The target was a viral HTH hxlR-type domain-containing protein.

Target sequence: MTYSNGYRTRRGILNVLLHYHRENTEATNVMILSDLRGRYGMDIKYIGYELRKLAADGMIKRRVYPRERKRDTYSLTDKALNTYKEWII

Starting minibinder sequence: SEEEEREDAENRIMALIASALRKFYGMGIKKADEVAFKVFEYLKEDEKLYRALVYLVKNYPEEEASEVIEKLVKIAVRDLSQ

In silico complex, binder last:
């Protein structure tokens, strides 16, 4: 089976977020990008688009900090956690 | 949009900063993320440098951009440690 670049990228993001889930830690997009580079050798130019697509598919959720000077974080939804066998690397 | 592309470029700059902090200063990922934001804010004070960094990450291979950013991180950490 041949996977698209978008599919590989989204699987990489999900696997990074699974790692943070197991550590009970939320992840910023900077953390995600750094670990995609370190774990998978990925260079993602349009991380915002990929995160929005995963959110639209119900696989991740974004936490906004409007009253704090903190960057938004991302985490897996229950849907993603219940279907991990389909995307775990 | 231009704003989304700028945000993505800025996040890529900070990700390369964070990678340098992890590599050269032994920081864990959460600390590296926090310090990377401060380093980037420091570097942004120089408008010409900021524009050069955005151009760098948009137009150069990541390996080349990383080498430049690593040098800037060492300078910024020195300056911020004063």
């Amino acid at each position: 089976m041949t996977y698209s670049n978008g599919y590989r990228t989204r699987r990489g993001i999900l696997n990074v977020l699974l790692h943070y889930h197991r550590e009970n830690t939320e992840a910023t997009n900077v953390m995600i990008l750094s670990d995609l580079r370190g774990r998978y050798g990925m260079d993602i130019k349009y991380i915002g688009y990929e995160l929005r697509k995963l959110a639209a598919d119900g696989m991740i959720k974004r936490r906004v900090y409007p009253r704090e000077r903190k960057r938004d974080t991302y985490s897996l939804t229950d849907k993603a956690l219940n279907t991990y066998k389909e995307w775990i690397i | 949009s231009e704003e989304e592309e700028r945000e993505d470029a800025e996040n890529r700059i900070m990700a390369l900063i964070a990678s340098a902090l992890r590599k050269f200063y032994g920081m864990g990922i959460k600390k590296a993320d926090e310090v990377a934001f401060k380093v980037f804010e420091y570097l942004k004070e120089d408008e010409k440098l900021y524009r050069a960094l955005v151009y760098l990450v948009k137009n150069y291979p990541e390996e080349e951009a990383s080498e430049v950013i690593e040098k800037l991180v060492k300078i910024a950490v020195r300056d911020l440690s004063q």

All structures and binding outcomes described here were computed predictions, not measurements.

## Trial 1: E4D and L16I

The replacements E4D and L16I, both in the binder's first helix, improved predicted binding. The shorter D4 gave up the salt bridge that E4 had made with target R52, and the branched I16 only grazed target R37, against which L16 had packed. Binder S19 gained a hydrogen bond to that arginine. These contacts did not clearly explain the gain, and neither replacement could be credited alone. The variant became the template, the design on which further replacements were made.

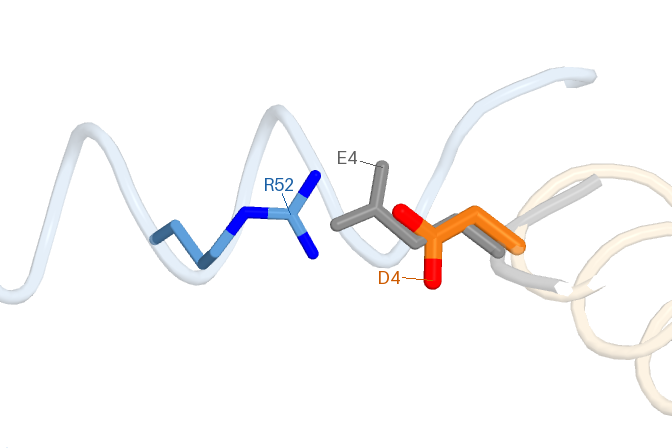
E4D beside target R52, with the old side chain in gray, the new one in orange and the target in blue. Here and below, any dashes link polar atoms that lie close in one sampled model; a bond that most other predictions lack is treated as absent in the text.

## Trial 2: A18H

Predicted binding was greatly reduced by A18H in the first helix. The alanine had made only glancing contact with target V30 and S34, whereas the histidine packed against both and hydrogen-bonded to S34. Meanwhile, binder R22 lost its hydrogen bond to target S34 and its salt bridge with target D35. The ring may have been too bulky to fit without disturbing its neighbors. The template kept A18.

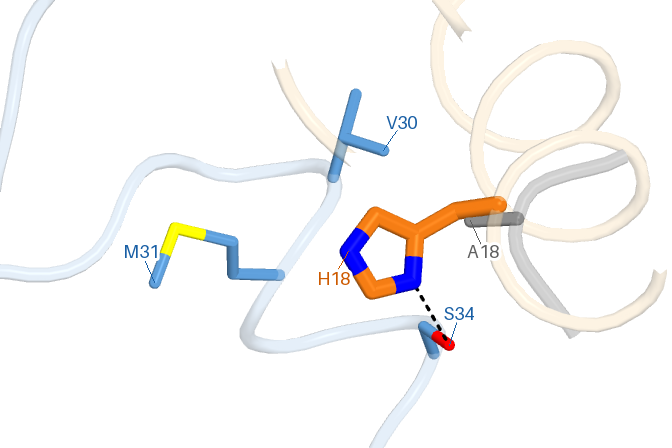
A18H with target V30, M31 and S34.

## Trial 3: E5Y and A15I

Combining E5Y with A15I in the first helix sharply reduced predicted binding, leaving no reliable model of the complex. In the template, binder E5 lay at the fringe of target Y46, and A15 packed against target L33. Isoleucine branches close to the backbone and may have fitted poorly there, but the tyrosine could equally have been responsible. Neither was kept.

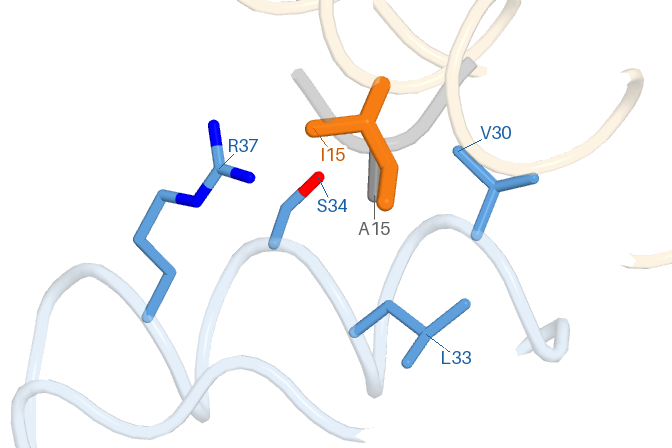
A15I with target V30, L33, S34 and R37.

## Trial 4: R12Y

The single replacement R12Y greatly improved predicted binding. From the first helix, the arginine had formed a salt bridge with target D43 and packed against target K45. The tyrosine gave up the bridge but packed against both K45 and Y46 of that loop. An aromatic ring probably suited the lysine's hydrocarbon stem and the neighboring ring better, and it removed a positive charge from beside the lysine. Although binder S19 lost its hydrogen bonds to the target, this variant became the template.

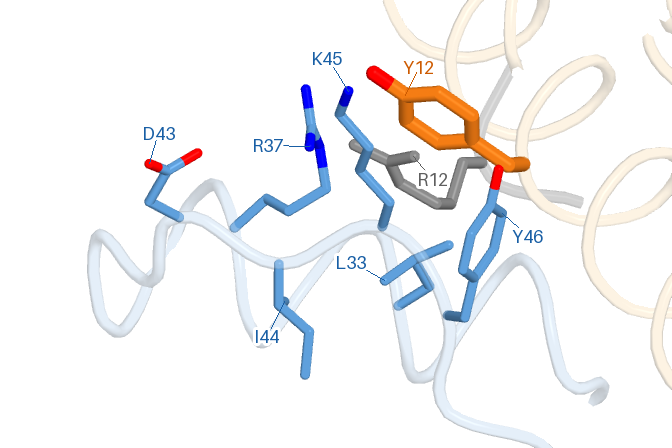
R12Y with target L33, R37 and the loop from D43 to Y46.

## Trial 5: A18H and S19L

With A18H and S19L together, predicted binding was much reduced. Binder H18 again packed against target V30 and S34 and hydrogen-bonded to S34. L19 also pressed on that serine, where S19 had made no lasting contact. Elsewhere, packing was lost at target T28, R52 and R71. The result echoed trial 2 and suggested crowding against the target helix, although the leucine's share was unknown. The template stood.

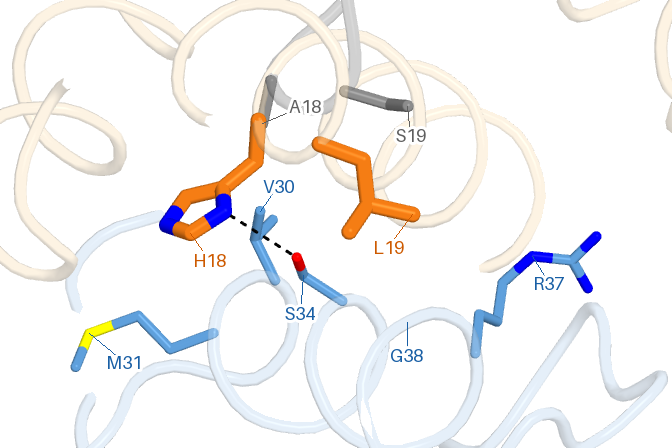
A18H and S19L with target V30, M31, S34, R37 and G38.

## Trial 6: A9I, A15L and E45K

The three replacements A9I, A15L and E45K improved predicted binding. Binder A15 had packed only against target L33, but leucine reached S34 and R37 as well. Position 9 still only brushed target Y46, and position 45, in the binder's second helix, made no steady contact before or after. Fuller packing by L15 was the likeliest explanation, though it was not tested alone. All three entered the template.

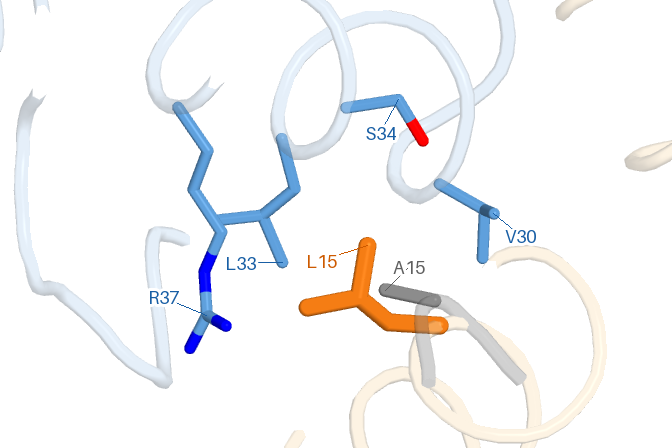
A15L with target V30, L33, S34 and R37.

## Trial 7: D8V, Y12W and L15Q

Predicted binding was severely reduced by D8V, Y12W and L15Q, and no dependable binding arrangement emerged. Binder D8 had packed against target Y46 and hydrogen-bonded to the backbone of target G48, a bond that valine's side chain cannot make. Tryptophan enlarged the ring at position 12, while glutamine put a polar group where leucine had met target L33. Any of these could have mattered, and all were discarded.

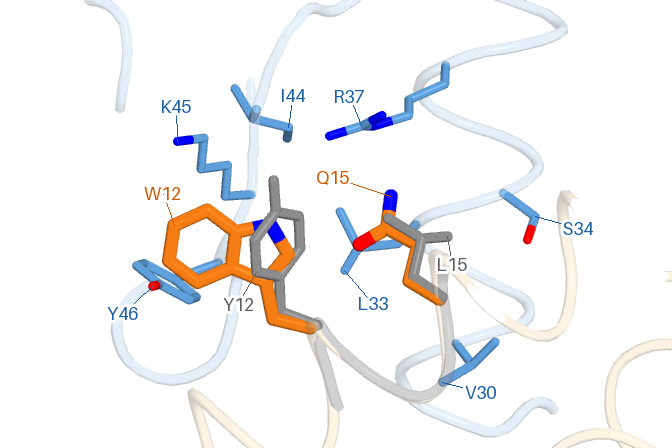
L15Q and Y12W laid onto the template's pose, with target L33, S34, R37, K45 and Y46 among the residues drawn.

## Trial 8: Y12R, L15D and E62Y

Introducing Y12R, L15D and E62Y greatly reduced predicted binding, and the binder could not be placed with confidence. The variant undid the favorable replacement of trial 4 and put a charge at the position facing hydrophobic target L33. It also removed the glutamate in the binder's fourth helix that had paired with target R37. These effects could not be separated, and the template was retained.

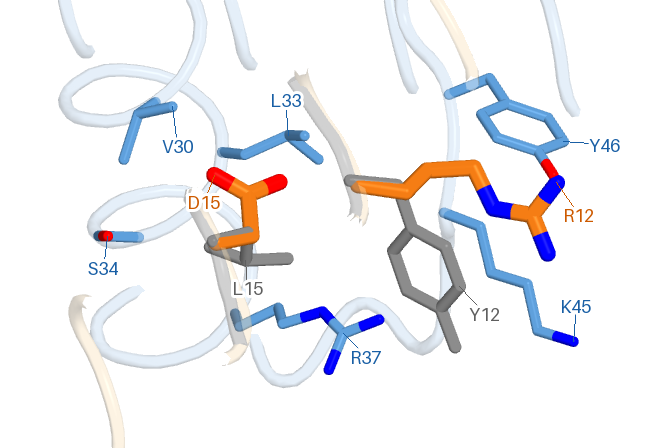
L15D and Y12R laid onto the template's pose, with target V30, L33, S34, R37, K45 and Y46.

## Trial 9: I9P

On its own, I9P reduced predicted binding. Both residues made only marginal contact with target Y46, so the local contacts explained little. Proline lacks the backbone hydrogen needed within a helix and may have distorted the binder's first helix. Consistent with a wider shift, binder I29 and K30 lost their packing against target M31. I9 stayed.

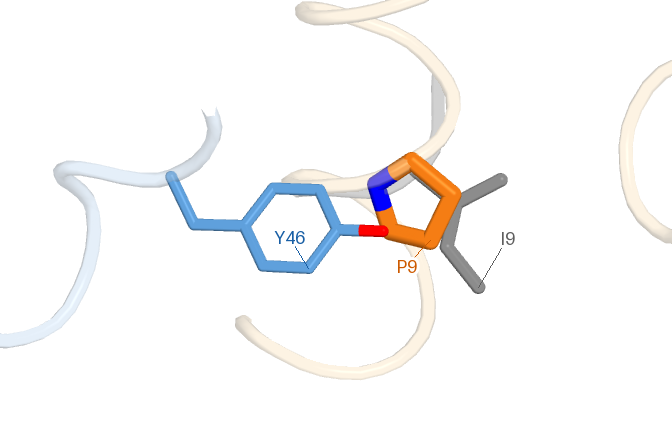
I9P beside target Y46.

## Trial 10: D4N

D4N left predicted binding essentially unchanged. In the current template, binder D4 both packed against target R52 and formed a salt bridge with it. Asparagine, similar in size but neutral, kept only the packing. The charge pair therefore seemed to contribute little, perhaps because it lay near the end of the helix, where water could compete. The template kept D4.

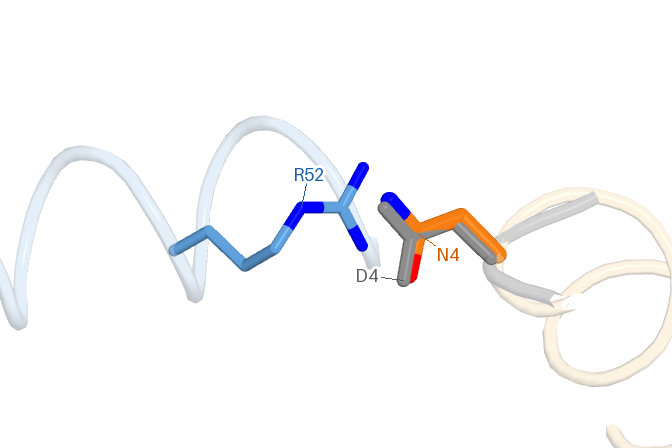
D4N beside target R52.

## Trial 11: Y12F and F37L

Pairing Y12F with F37L reduced predicted binding. Binder F12 packed against target K45 and Y46, as the tyrosine had. In the second helix, F37 had rested on target R69 and R71, whereas L37 met E68, K70 and R71. Binder I29 also lost its packing against target M31 and S34. A flat ring may have suited the arginines better, but a role for the missing tyrosine hydroxyl could not be excluded. Neither replacement was adopted.

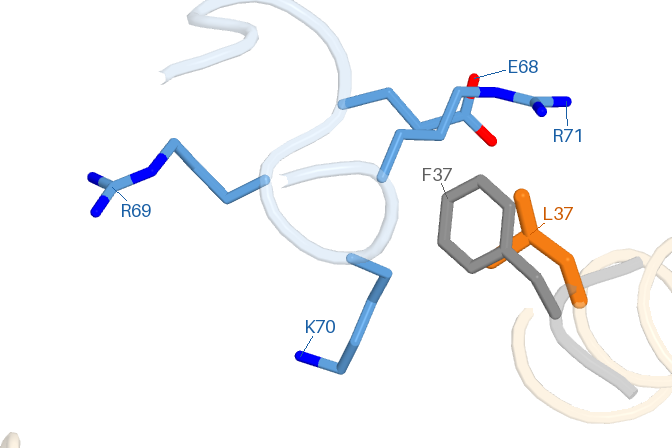
F37L with target E68, R69, K70 and R71.

## Trial 12: Y12D

Y12D alone greatly reduced predicted binding, and no trustworthy complex was obtained. Aspartate offered little surface to replace the ring's packing against target K45 and Y46, and its charge may have been repelled by target D43. Together with trial 4, this suggested that the site favored a ring over a charged side chain of either sign. Y12 remained.

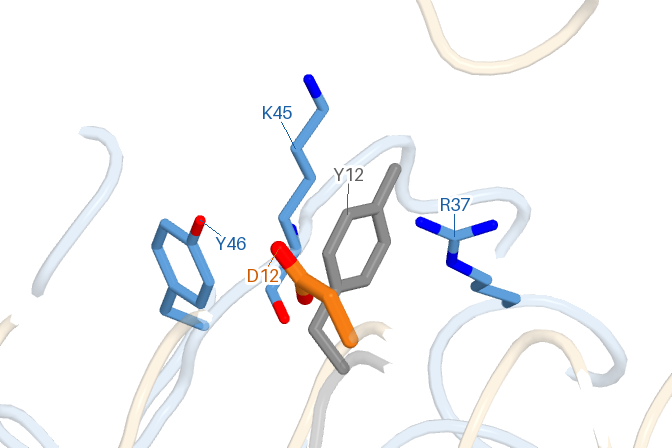
Y12D laid onto the template's pose, with target R37, K45 and Y46.

## Trial 13: E62D

Predicted binding was reduced by E62D. The glutamate had formed a salt bridge with target R37, despite lying near the like charge of target D43. The shorter aspartate paired with target K45 instead, and binder Y12 shifted its packing from target Y46 to I44. Glutamate's reach probably helped preserve the arrangement around this loop, and the template kept it.

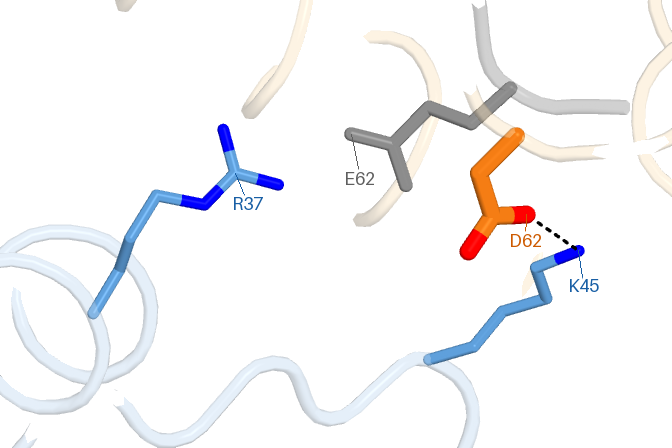
E62D with target R37 and K45.

## Trial 14: I9A, Y12R and L15A

Restoring three starting residues through I9A, Y12R and L15A greatly reduced predicted binding. Binder R12 regained its salt bridge with target D43 but did not pack against Y46. A15 retained only target L33, and A9 had no steady contact. Binder S19 recovered hydrogen bonds to target S34 and R37, yet these apparently could not offset the lost packing. The template was left as it was.

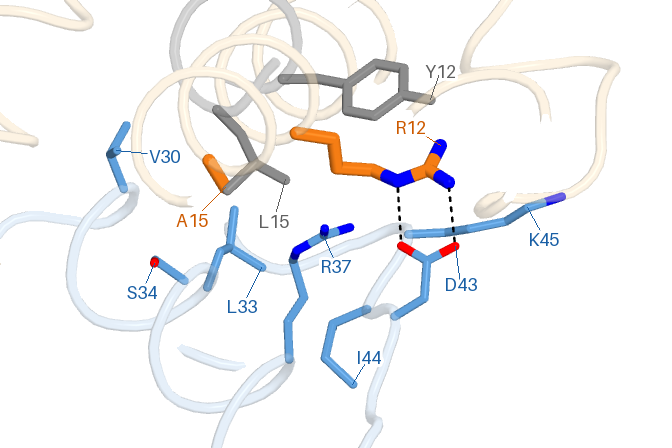
L15A and Y12R with target V30, L33, S34, R37, D43, I44 and K45.

## Trial 15: L15A and V39I

The combination of L15A and V39I reduced predicted binding. Alanine again packed against target L33 without reaching S34 or R37, and binder Y12 lost its packing against target Y46. Position 39, in the second helix, had no regular target contact with either side chain. This pointed toward the loss of leucine, although an indirect effect of V39I remained possible. Both were set aside.

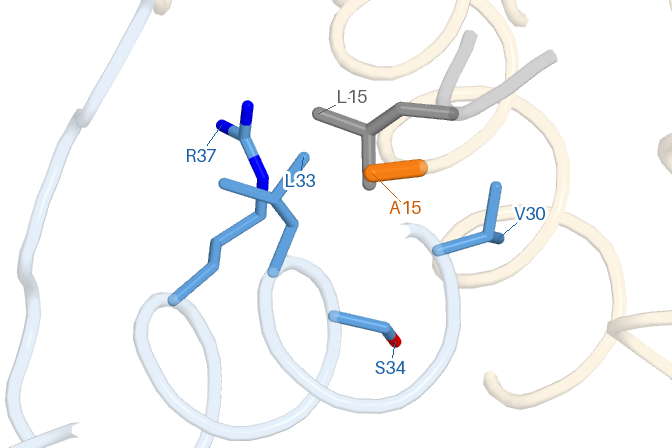
L15A with target V30, L33, S34 and R37.

## Trial 16: D4E, L15A and I29T

A large reduction in predicted binding followed D4E, L15A and I29T. Binder E4 kept the packing and salt bridge with target R52. However, both A15 and the smaller, more polar T29 in the second helix lost contact with target S34, and A15 also left R37. Binder F37 and E41 separated from target R69. Shrinking two hydrophobic side chains may have loosened both helices against the target. None of the three was carried forward.

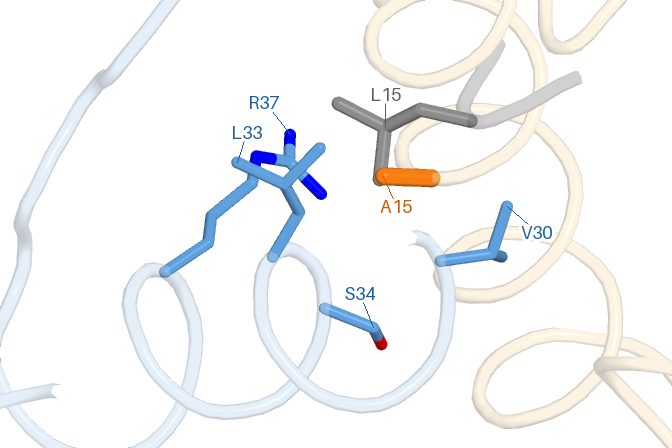
L15A with target V30, L33, S34 and R37.

## Trial 17: L15P and A18G

Together, L15P and A18G strongly reduced predicted binding and yielded no credible docked structure. Binder L15 had covered target L33, S34 and R37, while A18 lay lightly against target V30. Proline and glycine both tend to destabilize helices, so placing them a turn apart probably disrupted the first helix as well as removing packing surface. The template was retained.

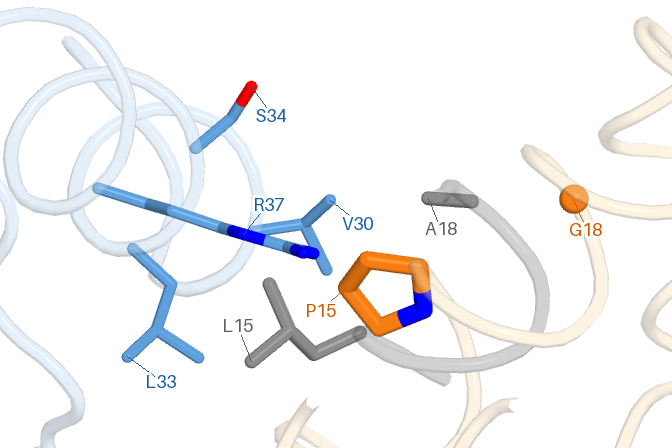
L15P and A18G with target V30, L33, S34 and R37.

## Trial 18: D4N and E7V

Predicted binding was about the same with D4N and E7V. As in trial 10, binder N4 packed against target R52 without a salt bridge. V7 lost the bridge that E7 had made with R62 on a target strand, and found no lasting partner. Both charge pairs near the start of the first helix thus appeared dispensable. With no gain, the template kept D4 and E7.

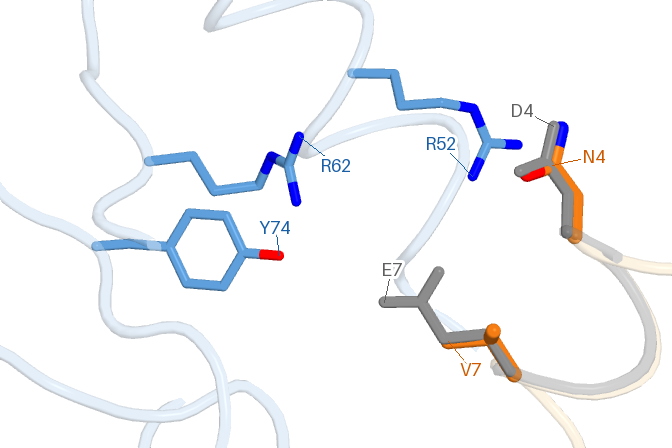
D4N and E7V with target R52, R62 and Y74.

## Trial 19: L15F and E62S

L15F combined with E62S reduced predicted binding. Binder F15 packed against the same target residues as leucine: L33, S34 and R37. The short S62 lost the salt bridge with target R37, and binder Y12 moved from target Y46 toward D43. This resembled the disturbance in trial 13 and suggested a cost to losing E62, but the larger ring at position 15 may also have contributed. Neither was kept.

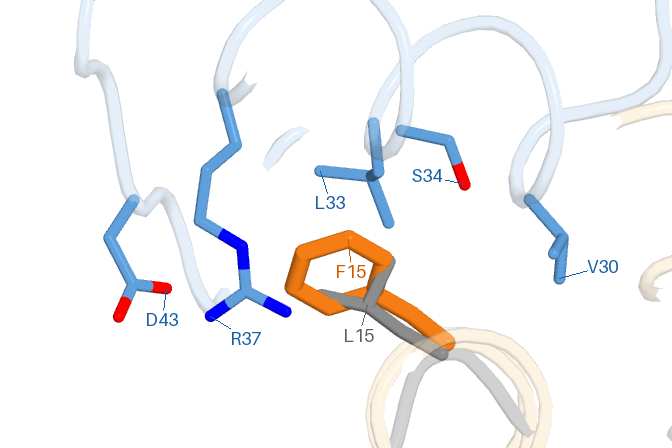
L15F with target V30, L33, S34, R37 and D43.

## The final design

The best design was the template from trial 6, carrying E4D, A9I, R12Y, A15L, L16I and E45K. Its predicted binding was greatly improved over the start, and its interface was modelled with confidence.

Final sequence: SEEDEREDIENYIMLIIASALRKFYGMGIKKADEVAFKVFEYLKKDEKLYRALVYLVKNYPEEEASEVIEKLVKIAVRDLSQ

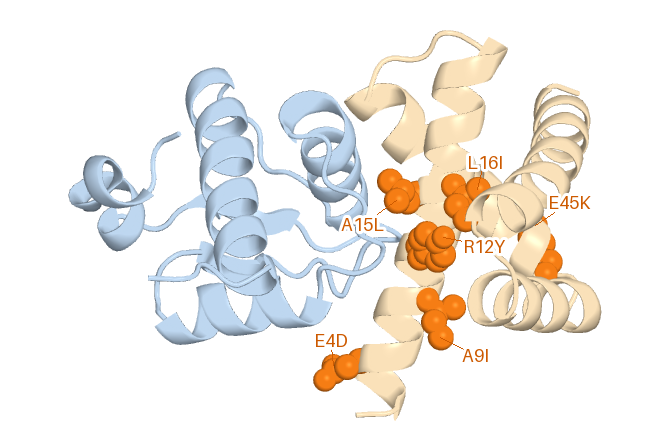
The final complex, with the target in pale blue, the binder in pale orange and side chains that differed from the start as orange spheres.

## What the predictions favored

The predictions favored well-fitted packing along the binder's first helix. The clearest preference was for tyrosine at position 12, against target K45 and Y46, rather than arginine or aspartate. Leucine appeared best at position 15, spanning target L33, S34 and R37, though it was never varied alone. Position 18 favored a small alanine over histidine beside target V30 and S34.

Support appeared to come from a hydrophobic I29 against target M31 and S34, an aromatic F37 against target R69 and R71, and a glutamate at position 62 long enough to reach target R37. Binder D8 hydrogen-bonded to the backbone of target G48, and binder D33 engaged target T28, M31 and R71, but neither was tested separately. The salt bridges from binder positions 4 and 7 seemed to matter little.

The predictions argued against proline in the first helix, bulk at position 18, shortening E62, and trading the packing at positions 12 and 15 for small or charged side chains.